The target was a Rieske (2Fe-2S) protein from Streptomycetaceae.

Target sequence: MTDPQWARVAELAEFGRRGKKLVTVGSERIALFAHGGEVFAFQDACVHKDRPLSRGTLLNGRVVCPGHQWAFDLRTGQAEDRAECQPTYPVRVEDGQVWVLVRQPAASASASSASAAPSALPAADLVQE

Starting nanobody, numbered sequentially: EVQLQESGGGLVQAGGSLRLSCAASGRTFDTKLVGWFRQAPGKEREFVAEIYRYGGRTYYADSVKGRFTISRDNAKNTVYLQMNSLKPEDTAVYYCAAYANGPVGGEYWGQGTQVTVSS

All structures and outcomes described here were predicted rather than measured, and real binding may differ.

## Trial 1: G105F

The edit G105F, in CDR3, lowered predicted affinity. Neither the starting design nor this variant could be placed reliably on the target, so no contact explained the cost of the added ring. The starting design remained the baseline.

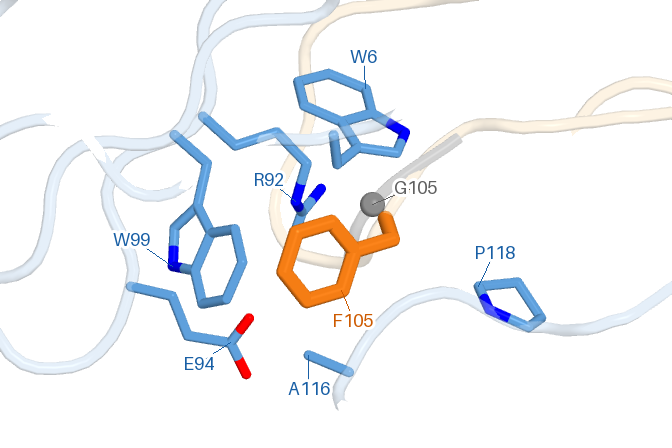
G105F near target W6 and R92, with the old binder laid onto the new pose (old side chain gray, new orange, target residues blue). Here and below, any dashes link polar atoms that lie close in one sampled model; the discussion ignores those that don't recur across predictions.

## Trial 2: E107D

Shortening a CDR3 acid through E107D was also computed to be unfavorable. The binding mode remained uncertain, leaving the decrease unexplained, and the edit was dropped.

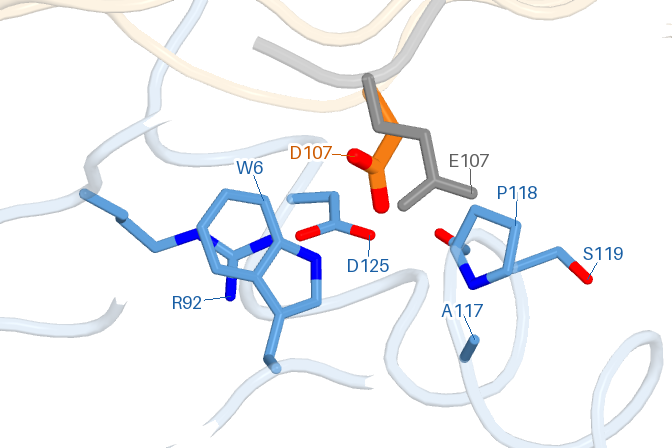
E107D with target W6 and R92.

## Trial 3: E50D

With E50D, in CDR2, predicted affinity increased greatly, and the variant became the baseline. The nanobody now took a well-defined position, with D50 forming a salt bridge to target R103. Since both acids carry the same charge, the shorter aspartate probably presented it in a geometry better suited to the arginine.

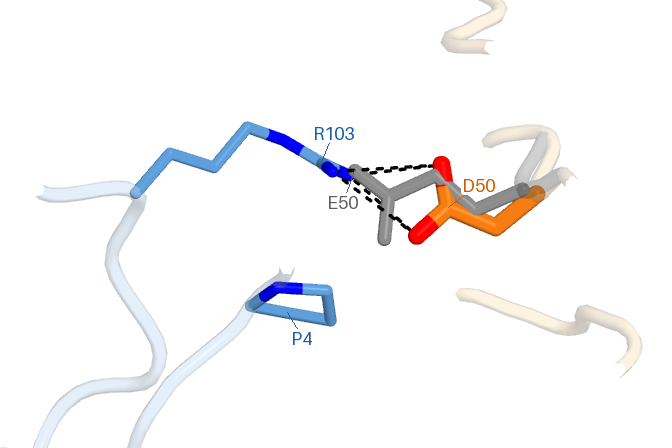
E50D with target P4 and R103, the old binder laid onto the new pose.

## Trial 4: Y99F

Y99F, in CDR3, left predicted affinity essentially unchanged and was not kept. The tyrosine had rested against target W6, P90 and L101, whereas phenylalanine met only P90 and L101. The hydroxyl thus appeared dispensable on this nonpolar patch.

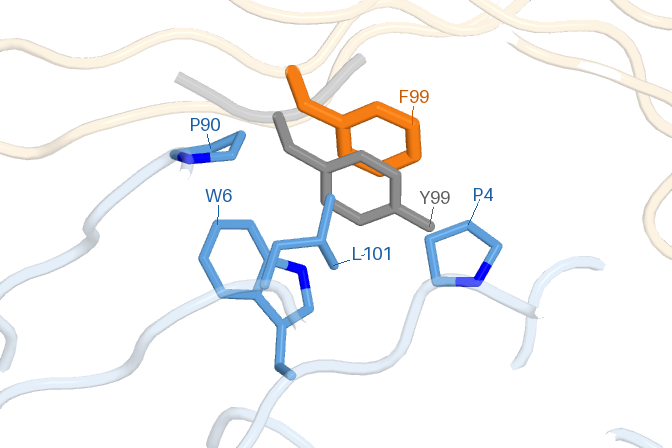
Y99F beside target W6, P90 and L101.

## Trial 5: Y59D and N101I

Together, Y59D in CDR2 and N101I in CDR3 made the nanobody far less likely to bind, by the model, and were discarded. Y59 had lain against target M1 and R103, while N101 had touched target V91 and hydrogen-bonded to the backbone of V39 and V91. The variant had no reliable placement. Isoleucine's side chain cannot form those bonds and aspartate lacks the ring, so either edit could have been responsible.

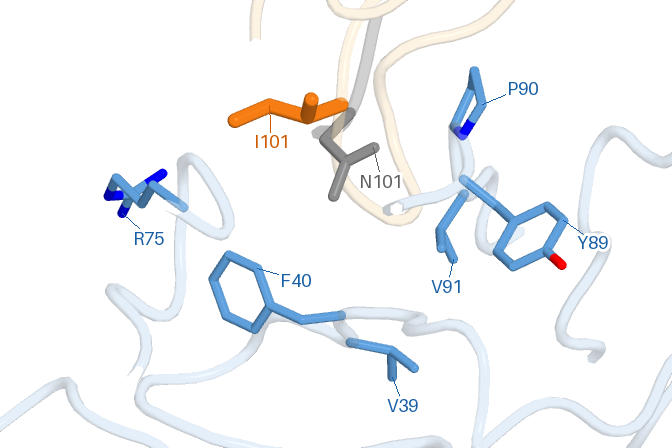
N101I near target V39 and V91, with the variant laid onto the earlier pose.

## Trial 6: Y99L

Predicted affinity decreased sharply with Y99L, and the baseline stood. Leucine still met target W6 and P90 but not L101. The binder also shifted, and its N101 lost both packing and a hydrogen bond with target V91. A flat ring may have seated CDR3 better than a branched side chain could.

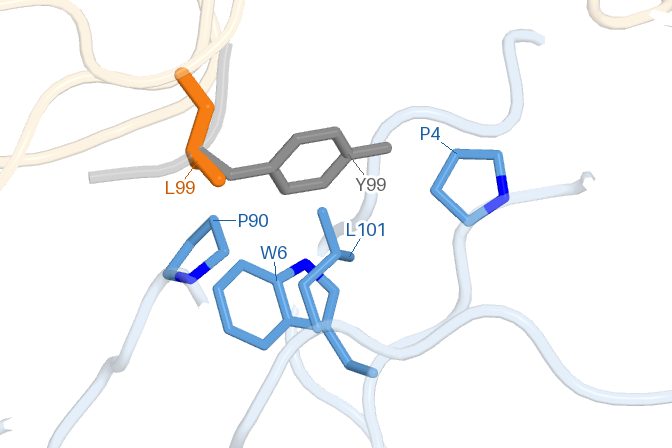
Y99L with target W6, P90 and L101.

## Trial 7: Y52S and N101T

The pairing of Y52S in CDR2 with N101T was computed to be strongly unfavorable and was set aside. Y52 had hydrogen-bonded to target R103, and N101 to the backbone of target V39 and V91, but no dependable complex was now predicted. Both replacements have less reach, although their separate effects could not be resolved here.

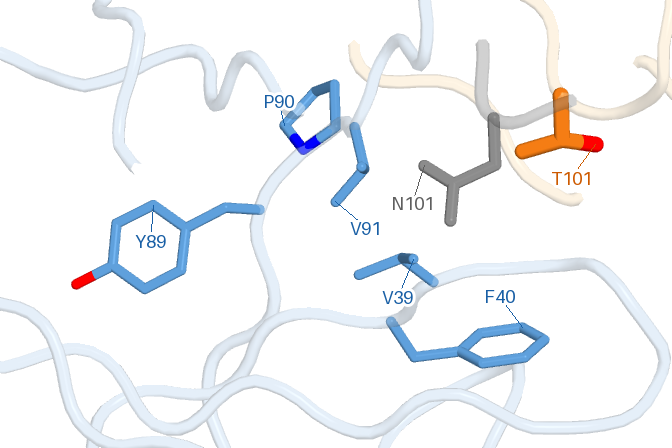
N101T near target V39, F40 and V91, with the variant laid onto the earlier pose.

## Trial 8: P103N, V104G and G106T

Predicted affinity was higher after the CDR3 edits P103N, V104G and G106T, which all entered the baseline. P103 and V104 had made no consistent contact, and G106 had only grazed target W6. Now T106 packed against target W6 and R92 and hydrogen-bonded to R92, while N103 brushed target G37 and V93, and G104 brushed V93.

The binder shifted as well, bringing its framework F37 against target P4 and its G102 into backbone hydrogen bonds with target V91 and V93. Removing a proline and adding a glycine may have freed the loop to pair with this strand, but no edit was tested alone.

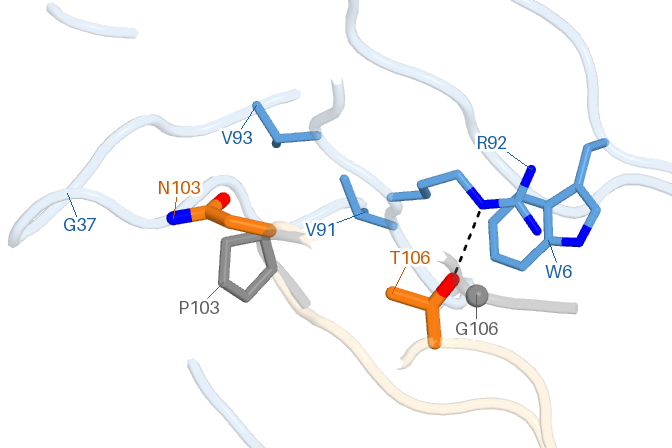
G106T and P103N with target W6, G37, R92 and V93.

## Trial 9: R57L, N101P and E107D

Combining R57L in CDR2 with N101P and E107D greatly decreased predicted affinity, so none was retained. In the baseline, R57 lay against target P87 and hydrogen-bonded to the T88 backbone, N101 held the backbone of target V39 and V91, and E107 hydrogen-bonded to target W6 and formed a salt bridge with R92. The variant could not be positioned with confidence. Each edit removed or drew back a polar group, and proline may also have distorted the loop.

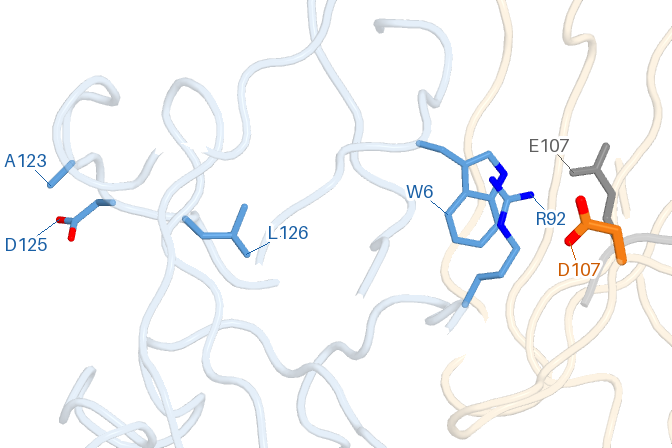
E107D with target W6 and R92.

## Trial 10: Y52W, Y54W and Y59W

The model rated binding far less likely with Y52W, Y54W and Y59W, and the tyrosines stayed. Y52 had hydrogen-bonded to target R103, Y59 had packed against that arginine, and Y54 had met target T76. No clear binding mode survived, suggesting that at least one of these CDR2 sites could not accommodate the larger indole.

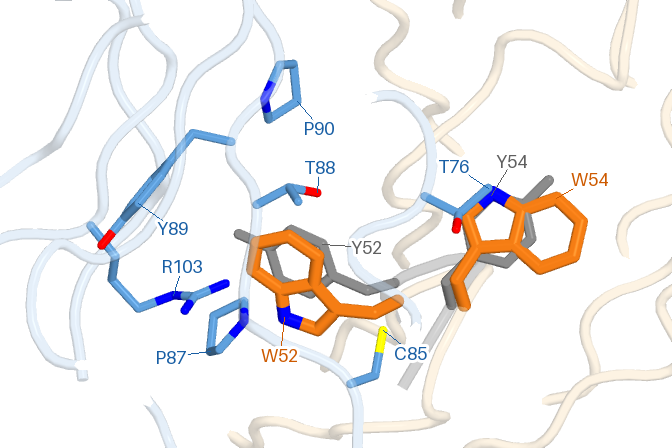
Y52W and Y54W with target T76, P90 and R103.

## Trial 11: Y99W

Y99W gave much lower predicted affinity and was rejected. Like tyrosine, tryptophan reached target W6, P90 and L101, but the binder moved. Its F37 left target P4, Y52 lost its hydrogen bond to target R103, and T106 no longer packed against target W6. The larger ring apparently kept its own contacts at the expense of others.

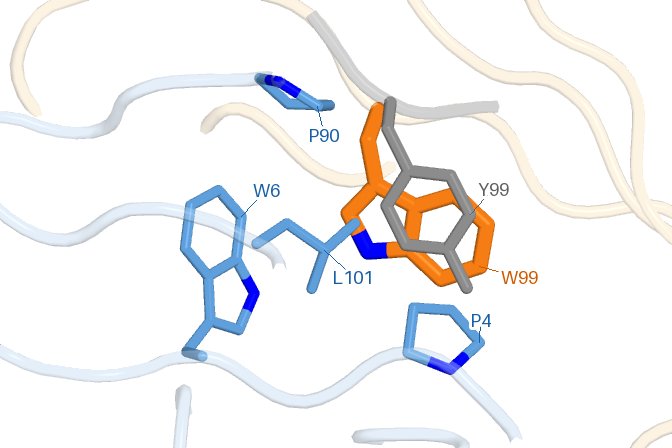
Y99W with target P4, W6, P90 and L101.

## Trial 12: Y99F and G105P

Predicted affinity increased with Y99F and G105P, and both were carried forward. F99 kept target P90 and L101 but gave up W6, while binder Y52 gained packing against target R103. Position 105 made no lasting contact before or after. Because Y99F had been neutral on an earlier baseline, the proline may have helped by stiffening CDR3, though its effect was not isolated.

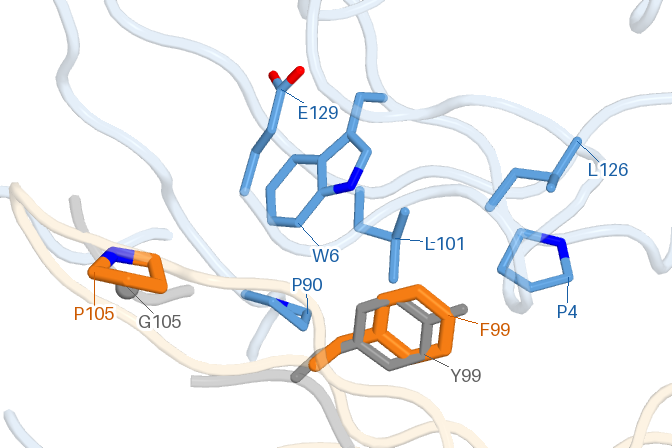
Y99F and G105P with target W6, P90 and L101.

## Trial 13: K32N

K32N, in CDR1, was computed to be unfavorable and was not adopted. Both residues packed against target P90, but asparagine exchanged lysine's hydrogen bond to the target R75 backbone for one to T88. Binder N101 also lost its bond to target V39 and its packing against V91. Asparagine was presumably too short to reach R75.

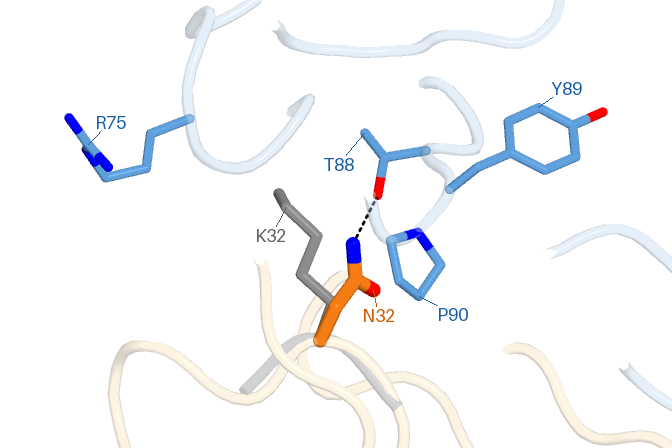
K32N with target R75, T88 and P90.

## Trial 14: D30N, K32N and R53W

With D30N and K32N in CDR1 and R53W in CDR2, predicted affinity was lower, leaving the baseline in place. Position 30, previously unengaged, hydrogen-bonded to target R75, N32 again switched to target T88, and position 53 still had no stable partner. Binder L33 gained packing against target P90, and G104 a backbone bond with target V93. These gains apparently did not offset the losses, which included the contacts of N101 with target V39, its packing against V91, and the packing of T106 against target W6.

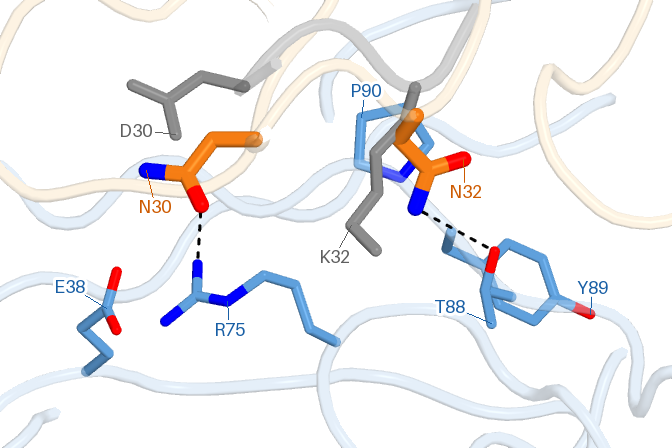
K32N and D30N with target R75, T88 and P90.

## Trial 15: K32N, R53W and N101T

K32N, R53W and N101T together decreased predicted affinity and were dropped. N32 kept target P90 but lost the R75 backbone, and W53 added no consistent contact. T101 packed against target F40 instead of V91 and hydrogen-bonded to the backbone of V91 but no longer V39. The missing hydrogen bonds plausibly contributed to the decrease.

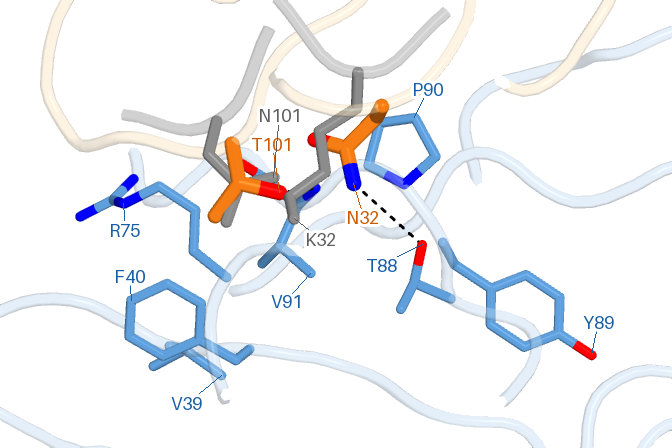
N101T and K32N with target F40, R75, P90 and V91.

## Trial 16: T31I, K32N and N101T

Predicted affinity was about level with the baseline after T31I, K32N and N101T, which were not kept. I31, like the threonine before it, had no stable target contact. N32 traded target R75 for T88, and T101 lost target V39 while keeping V91 and adding F40. Meanwhile, binder F29 packed against target R75 and D30 formed a salt bridge with it, which may have compensated for the lost bonds.

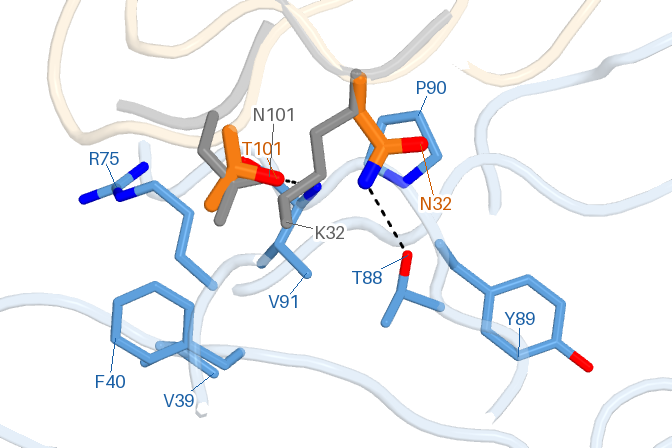
N101T and K32N with target F40, R75, T88 and V91.

## The resulting design

The best design came from trial 12 and carried E50D, Y99F, P103N, V104G, G105P and G106T. Its interface was modelled with confidence, and its predicted affinity was far higher than that of the starting nanobody.

Final sequence: EVQLQESGGGLVQAGGSLRLSCAASGRTFDTKLVGWFRQAPGKEREFVADIYRYGGRTYYADSVKGRFTISRDNAKNTVYLQMNSLKPEDTAVYYCAAFANGNGPTEYWGQGTQVTVSS

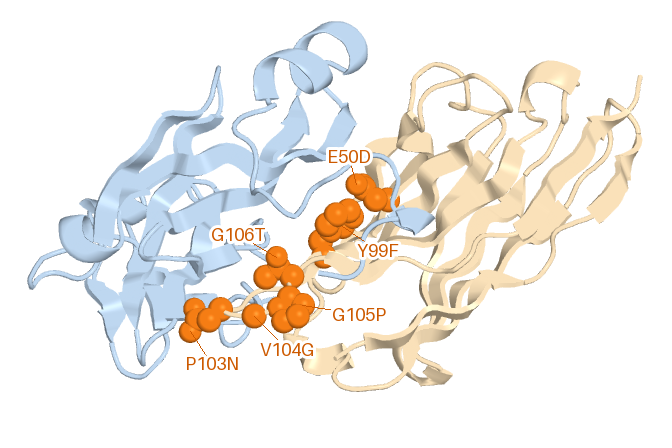
The final complex, with the target pale blue, the binder pale orange and side chains that differ from the start as orange spheres.

The predictions favored a binder that surrounded target R103 with a short acid at position 50 and tyrosines at 52 and 59. Along the target's loops, binder Y54 met T76, R57 met P87 and T88, and the long K32 reached the R75 backbone. Framework F47 covered target T2, D3 and P4.

In CDR3, the model preferred a single aromatic ring at 99 against target P90 and L101, asparagine at 101 for the backbone of target V39 and V91, and a loop that let G102 pair with target V91 and V93. A small hydroxyl-bearing residue at 106 and glutamate at 107 engaged target W6 and R92.

The predictions argued most clearly against leucine or tryptophan at 99, and also against glutamate at 50 and K32N alone. Replacing the CDR2 tyrosines, or placing isoleucine or proline at 101, was computed to be strongly unfavorable, although these edits were tried only in combinations. Threonine at 101 and asparagine at 32 matched the baseline only in a variant where binder F29 and D30 also engaged target R75.